The target is the molybdopterin synthase sulfur carrier subunit from Alteromonas sp. KUL49.

Target sequence: MLVIKTFAQVREVSGEGELEFSLDAHKTIADVLLSLKAKNDKWALALDGTVICAKNQQLCTPDTPIAAGDEVAFFPPVTGG

Starting binder: GESEEEALRRLARRRIARNAAALRKQPELREVAERLLRGEMTKREALRVGRKNRSAYVRIMFILDDLEKLQ

Structure prediction before any mutation:
Amino acid sequence: MLVIKTFAQVREVSGEGELEFSLDAHKTIADVLLSLKAKNDKWALALDGTVICAKNQQLCTPDTPIAAGDEVAFFPPVTGG
Amino acid sequence: GESEEEALRRLARRRIARNAAALRKQPELREVAERLLRGEMTKREALRVGRKNRSAYVRIMFILDDLEKLQ
């Protein structure tokens, strides 16, 4: 299990500020992004374009590997769009 | 046991302490976290500090989120 957190516009648009996420075959944060974007139209819109990622409260990139128990967070860009 | 609200507050306290400890080599951000905990800094003031770089932005956003749970 992963914990997914969202902040600011990502949270507002997706409608979910925190959720549990099954690790399954996901290897990186990019895999999680693809799954979330495919979940529904709100998530696809929330994660459209560039997002800032963090793992366990540390800034990272989408190619960062993940493991069970990790917390993955998504933020909008610091300056508009 | 512990109620849901008490559990959330305890988790939020632990996350804020973890954030402050992780910032010991970043004294400007550590001071922001401490001032926010003491109620001596506004959310807007903290976000201005966070615009300096993405790492600061991420850490301040986590601190502000946890503070909301203490309210």

All structures and effects on binding here are computed predictions, not measurements.

Engineered into the starting binder, serine in place of Arg15 is predicted to tighten binding. The arginine, on the binder's first helix, has no steady partner, whereas the serine hydrogen bonds to target Gln57. A small hydroxyl plausibly suits that glutamine's amide, and binder Arg51 also gains contact with target Gly80. This design becomes the template, the best so far, on which further mutations are made.

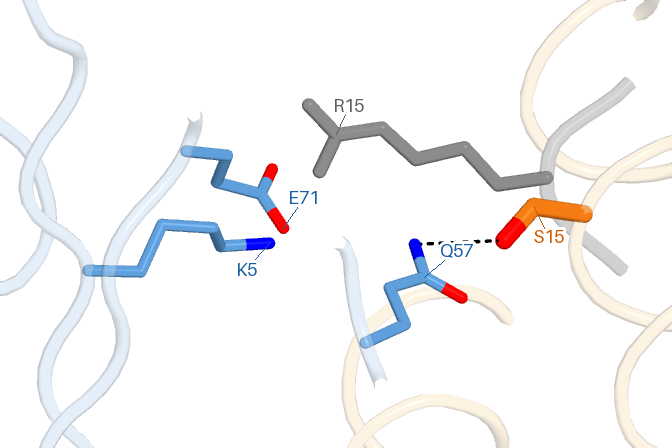
Serine in place of Arg15 near target Lys5, Gln57 and Glu71, with the old side chain gray, the new one orange and target residues blue. Only one of the repeated predictions is pictured each time, with dashes for its possible hydrogen bonds; the discussion ignores those that don't recur across predictions.

With histidine in place of Arg59 and isoleucine in place of Phe62, both on helix 4, the modelled association improves greatly. Binder position 59 only grazes target Gln57 and Gln58 either way. Ile62 keeps the phenylalanine's contacts with target Phe7, Gln57 and Phe75 but gives up Glu71 and Ala73, and binder Asp65 loses its salt bridge to target Lys5. A compact side chain may sit better against the aromatic rings, though neither mutation is tested alone. Both join the template.

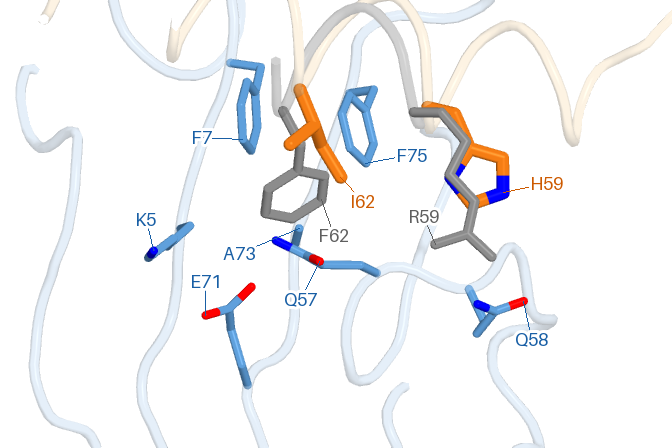
Isoleucine in place of Phe62 and histidine in place of Arg59, with target Phe7, Gln57, Gln58 and Phe75.

Predicted affinity with leucine in place of Asn19 and glutamate in place of Val58 stands far below the template's. The model cannot place this binder reliably, so only the old contacts offer clues. Leucine cannot reproduce Asn19's hydrogen bond to target Gln57, and glutamate brings a charge to where the valine rests against target Ala54, Leu59 and Phe75. Either could be costly, and both are dropped.

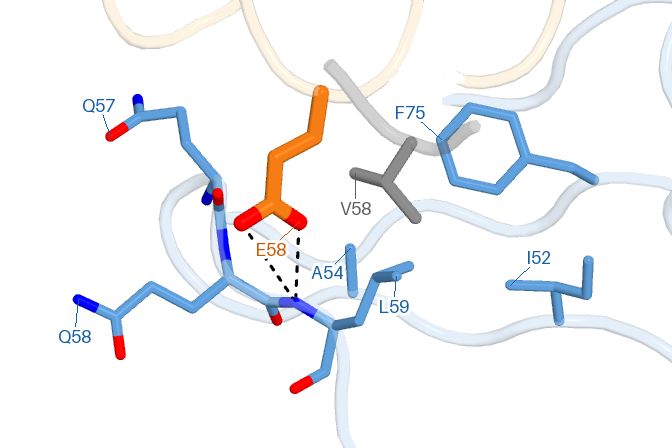
Glutamate in place of Val58, with target Ala54, Leu59 and Phe75.

Next come lysine in place of Arg18, isoleucine in place of Val58 and glutamate in place of Met61. The predicted call is much weaker binding. Lys18 only brushes target Gln57, to which the arginine hydrogen bonds, and Ser15 loses its bond there too. Ile58 trades target Ala54 for Gln58, while Glu61 sets a carboxylate against target Phe75, generally a poor match for an aromatic face. The blame cannot be divided, and the template stays.

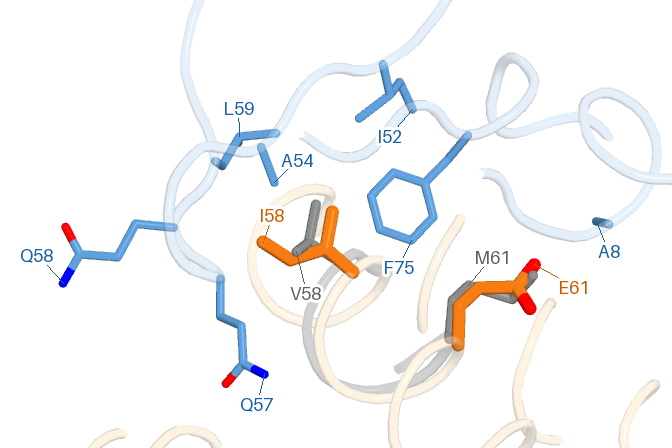
Isoleucine in place of Val58 and glutamate in place of Met61, with target Ala54, Gln58, Leu59 and Phe75.

For the variant with glutamate in place of Arg54, the computed strength of binding shrinks sharply. In the template, this helix 4 arginine lies against target Ile52 and Leu59, presumably using its hydrocarbon stem. The variant has no dependable docked structure, and with no salt bridge to lose, the contacts do not explain so large a drop. The arginine is kept.

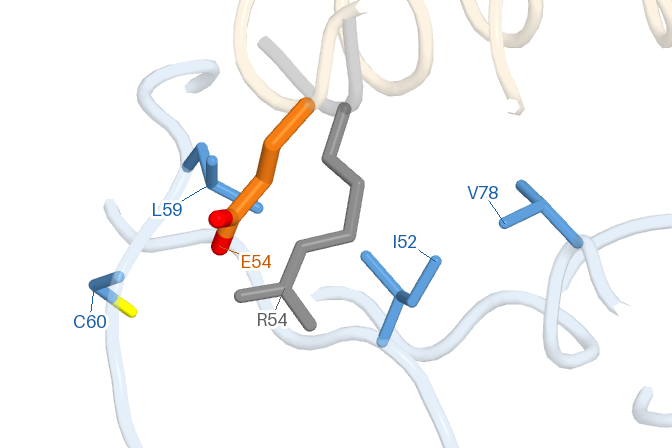
Glutamate in place of Arg54, laid onto the template's pose, with target Ile52 and Leu59.

For lysine in place of Arg54 together with tryptophan in place of Tyr57, the model expects binding to fall steeply. Its placement of the binder is again uncertain. The binder's tyrosine nestles against target Ile52, Phe75 and Val78 and hydrogen bonds to the backbone of Pro76. Tryptophan is bulkier and lacks the hydroxyl, so it may not fit, but the lysine could also contribute. Neither is retained.

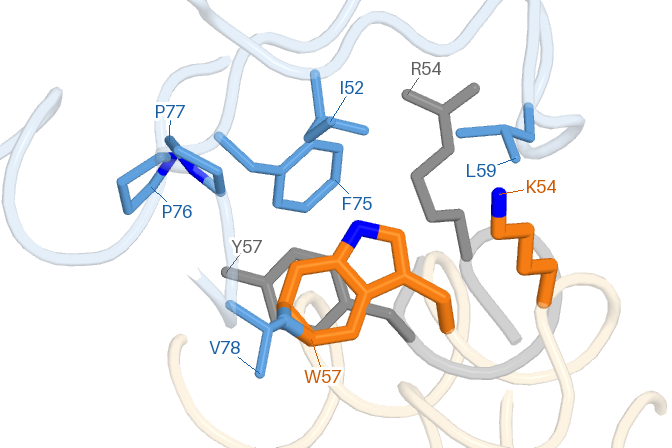
Tryptophan in place of Tyr57 and lysine in place of Arg54, with target Ile52, Leu59, Phe75, Pro76 and Val78.

Introduced into the template on helix 3, glutamine in place of Leu47 loosens predicted binding. It keeps the leucine's contact with target Val78 and even adds hydrogen bonds to the side chain and backbone of Thr79. Elsewhere, though, binder Ser15 lets go of target Gln57, Arg54 of Ile52, and Tyr57 of Phe75. New bonds to the target's tail apparently fail to pay for those losses, so the leucine stays.

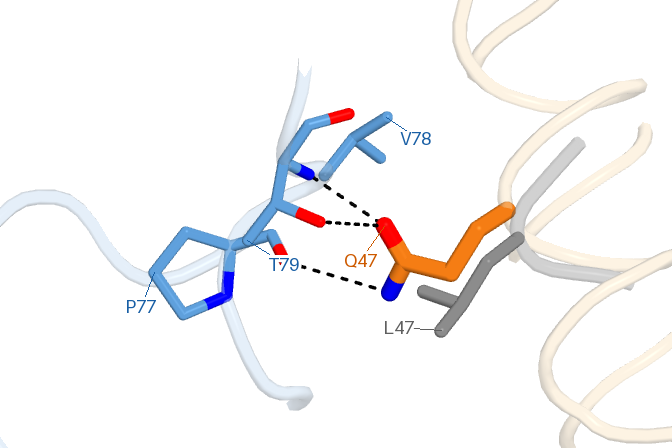
Glutamine in place of Leu47, with target Pro77, Val78 and Thr79.

With valine in place of Ala33, alanine in place of Arg44 and phenylalanine in place of Ile62, the modelled association deteriorates badly. Binder positions 33 and 44 have no lasting target contact before or after. Phe62 reaches target Ala73 again, but binder Ser15 loses target Gln57 and Ser55 loses Leu59. The larger ring may shift the binder, although the other mutations could act through its fold. The template is unchanged.

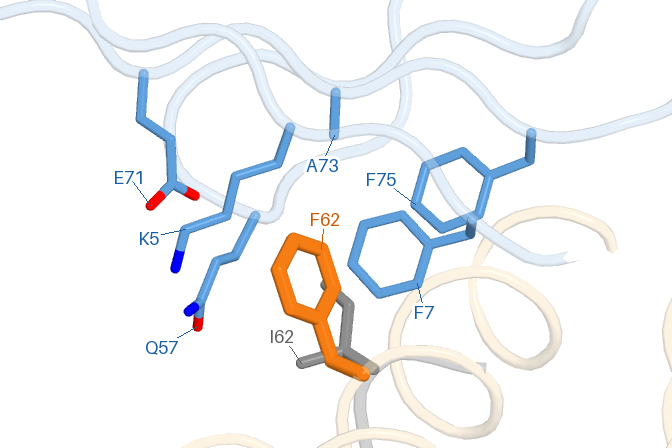
Phenylalanine in place of Ile62, with target Phe7, Gln57, Ala73 and Phe75.

Computed affinity after glutamate in place of Ala22, isoleucine in place of Arg54 and phenylalanine in place of Ile62 sits well below the template's. Glu22 merely skims target Gln58, and Ile54 keeps the arginine's partners. Phe62 again adds target Ala73, while binder Leu47 parts from target Val78 and Ser55 from Leu59. The repeat casts suspicion on phenylalanine without isolating it, and this design is set aside.

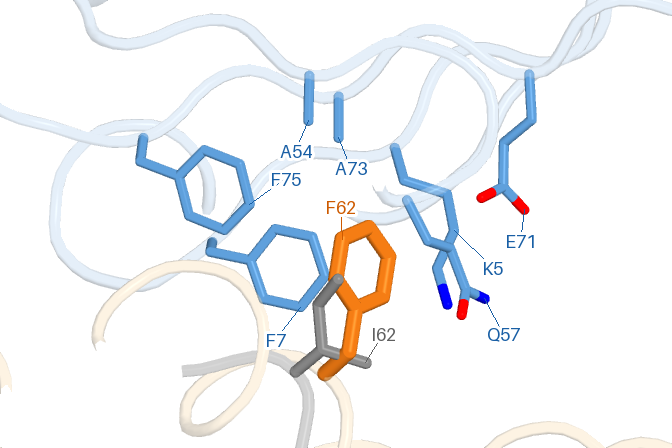
Phenylalanine in place of Ile62, with target Phe7, Ala54, Gln57, Ala73 and Phe75.

The next design has arginine in place of Ser15, restoring the original residue. The prediction is a large reduction in binding. Arg15 forms a salt bridge with target Glu71 but comes close to the like charge of Lys5. The hydrogen bonds from binder positions 15, 18 and 19 to target Gln57 all disappear, which probably outweighs the salt bridge in this template. Serine remains.

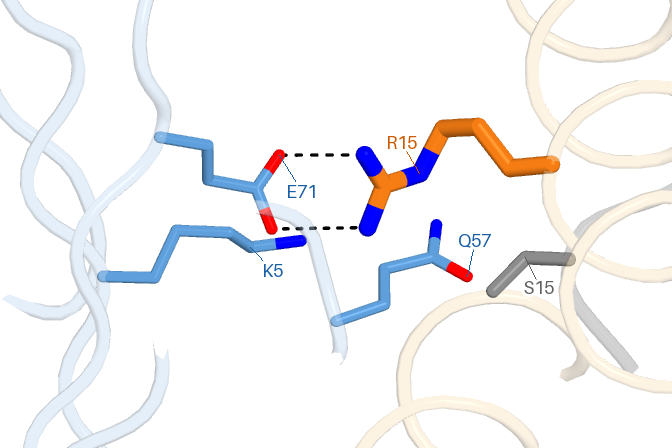
Arginine in place of Ser15, with target Lys5, Gln57 and Glu71.

For the variant carrying histidine in place of Arg51, isoleucine in place of Val58 and isoleucine in place of Met61, predicted binding strength drops a long way. No trustworthy complex emerges. In the template, Arg51 leans on target Val78, while Val58 and Met61 share target Phe75. Branched isoleucines might crowd that ring, but the histidine cannot be cleared, and none of the three is kept.

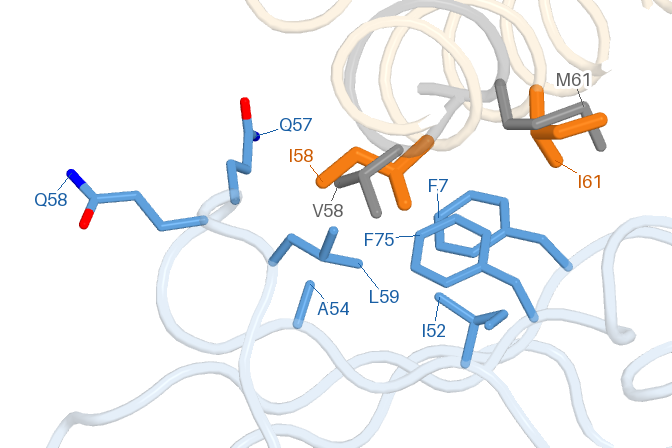
Isoleucine in place of both Val58 and Met61, with target Phe7, Ala54, Leu59 and Phe75.

For threonine in place of Asn19, tryptophan in place of Arg51 and valine in place of Asp65, the model expects far weaker binding. It settles on no convincing arrangement. Valine cannot make Asp65's salt bridge to target Arg11, threonine may be too short to reach target Gln57, and tryptophan adds bulk beside target Val78. Any of these could matter, and the template stands.

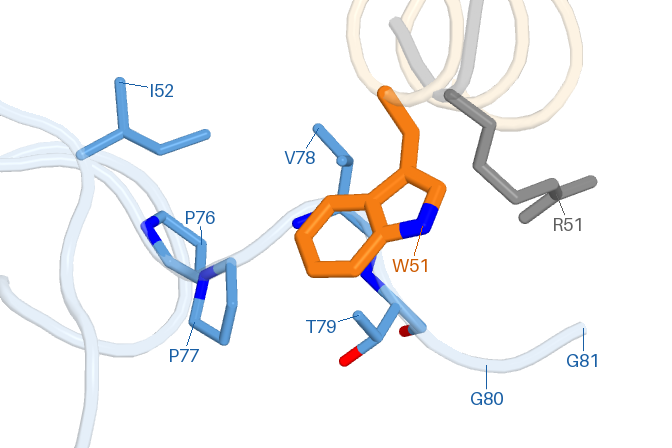
Tryptophan in place of Arg51, laid onto the template's pose, with target Pro77, Val78, Thr79 and Gly80.

Built into the template, threonine in place of Gly50 and serine in place of Val58 are predicted to loosen binding severely. The docking is too uncertain to read new contacts. Gly50 sits just within reach of target Val78, perhaps leaving little room for a side chain, and serine offers less nonpolar surface than valine to target Ala54, Leu59 and Phe75. Both mutations are discarded.

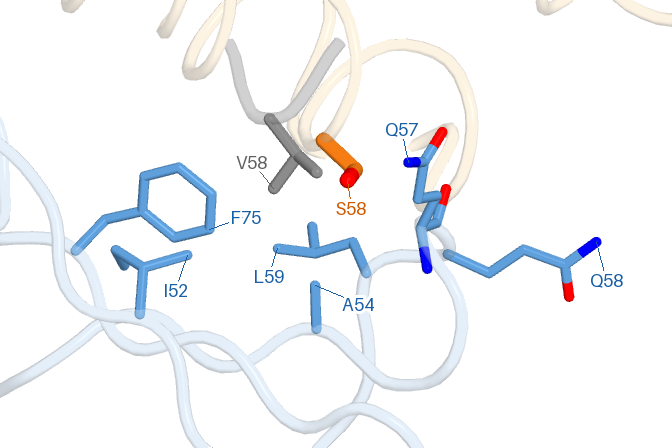
Serine in place of Val58, with target Ala54, Leu59 and Phe75.

With arginine in place of Ser15, glutamate in place of Ala22 and valine in place of Ala46, the predicted association improves. Arg15 now lies against target Gln57, though still near Lys5. Glu22 only grazes target Gln58, and Val46 has no steady target contact. Binder Arg18 loses its bond to target Gln57, Arg54 loses Ile52, and Tyr57 loses Phe75, so the contacts do not explain the gain. Since arginine alone does so poorly, one or both of its companions seem to matter. All three enter the template.

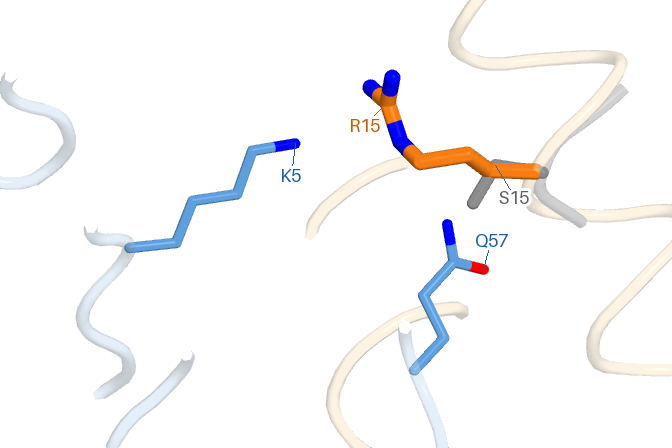
Arginine in place of Ser15, with target Lys5 and Gln57.

Modelled affinity after glutamate in place of Arg54 stands about level with the new template's. The arginine here touches only target Leu59, while glutamate reaches Ile52 as well. The same mutation is very costly in the previous template, so neither charge nor length looks like a fixed requirement; the effect appears to depend on the rest of the binder. With no clear gain, Arg54 stays.

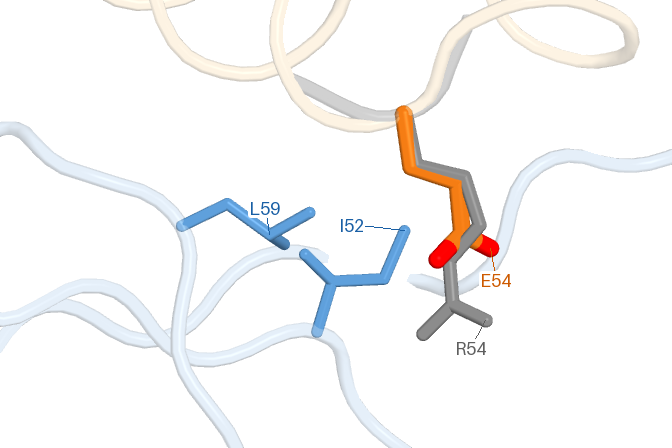
Glutamate in place of Arg54, with target Ile52 and Leu59.

Now take glutamate in place of Arg15. The predicted call is little change in binding. Glutamate hydrogen bonds to target Gln57, but exchanges the arginine's like-charge neighbour, target Lys5, for one of its own, Glu71. With both charges nearby on the target, neither sign may have an advantage. The template keeps arginine.

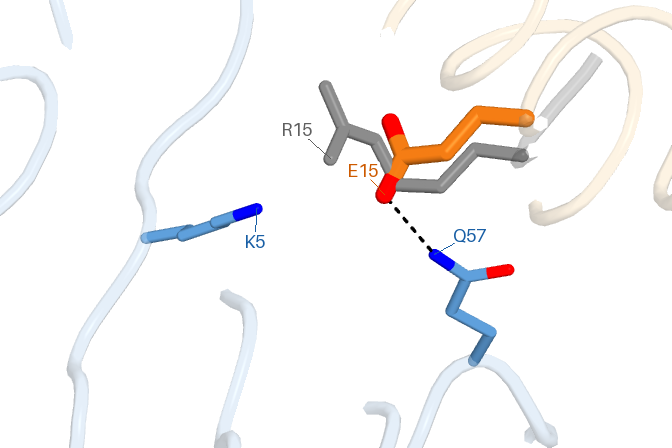
Glutamate in place of Arg15, with target Lys5 and Gln57.

For the variant with proline in place of Glu4, glutamate in place of Leu8 and glutamate in place of Arg54, computed binding strength persists at about the same level. Positions 4 and 8, early in helix 1, make no steady target contact in either form. Glu54 again meets target Ile52 and Leu59, while binder Arg15 slips off target Gln57. These mutations appear tolerated but are not carried forward.

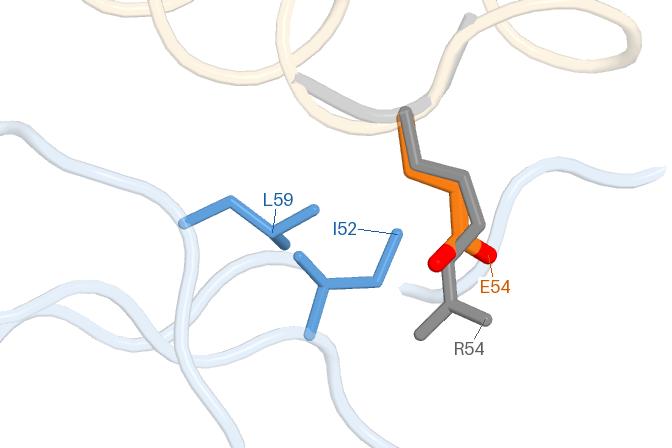
Glutamate in place of Arg54, with target Ile52 and Leu59.

The best design overall is therefore the template with glutamate in place of Ala22, valine in place of Ala46, histidine in place of Arg59 and isoleucine in place of Phe62, with position 15 back at arginine. Its interface is confidently modelled, and it is predicted to bind far better than the starting binder.

Final binder: GESEEEALRRLARRRIARNAAELRKQPELREVAERLLRGEMTKREVLRVGRKNRSAYVHIMIILDDLEKLQ

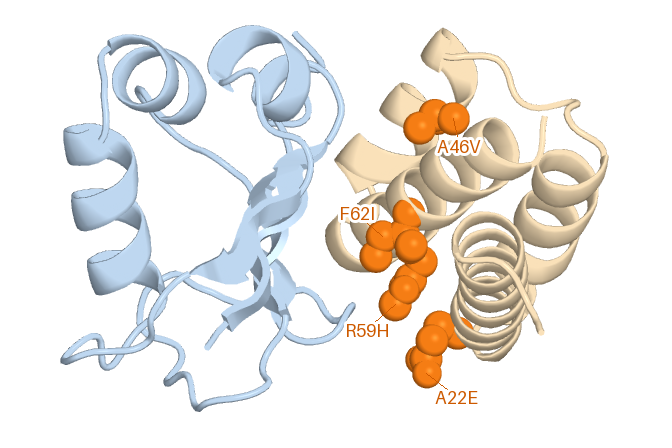
The whole final complex, with the target pale blue, the binder pale orange and side chains that differ from the start as orange spheres.

What the predictions favor against this target is a closely fitting, largely nonpolar face on binder helix 4. Val58 covers target Ala54, Leu59 and Phe75, Met61 meets Phe75, and Ile62 spans Phe7, Gln57 and Phe75. Binder Tyr57 supplies a ring for target Ile52 and Val78 and a hydrogen bond to the Pro76 backbone. Around that core, the favored designs keep an acid at binder position 65 for target Arg11, an amide at 19 for target Gln57, Arg51 against target Val78 and Ser55 against target Leu59.

The predictions disfavor designs that replace Val58 with a charged, polar or larger residue, put glutamate or isoleucine at 61, or enlarge the binder's side chains at 57 or 62. Those mutations always come with others, so the evidence is suggestive. Glutamine at 47 is disfavored on its own, despite its extra hydrogen bonds. Positions 15 and 54 accept either charge in the final template but are sensitive in the preceding one, so any choice there needs checking in the binder that will carry it.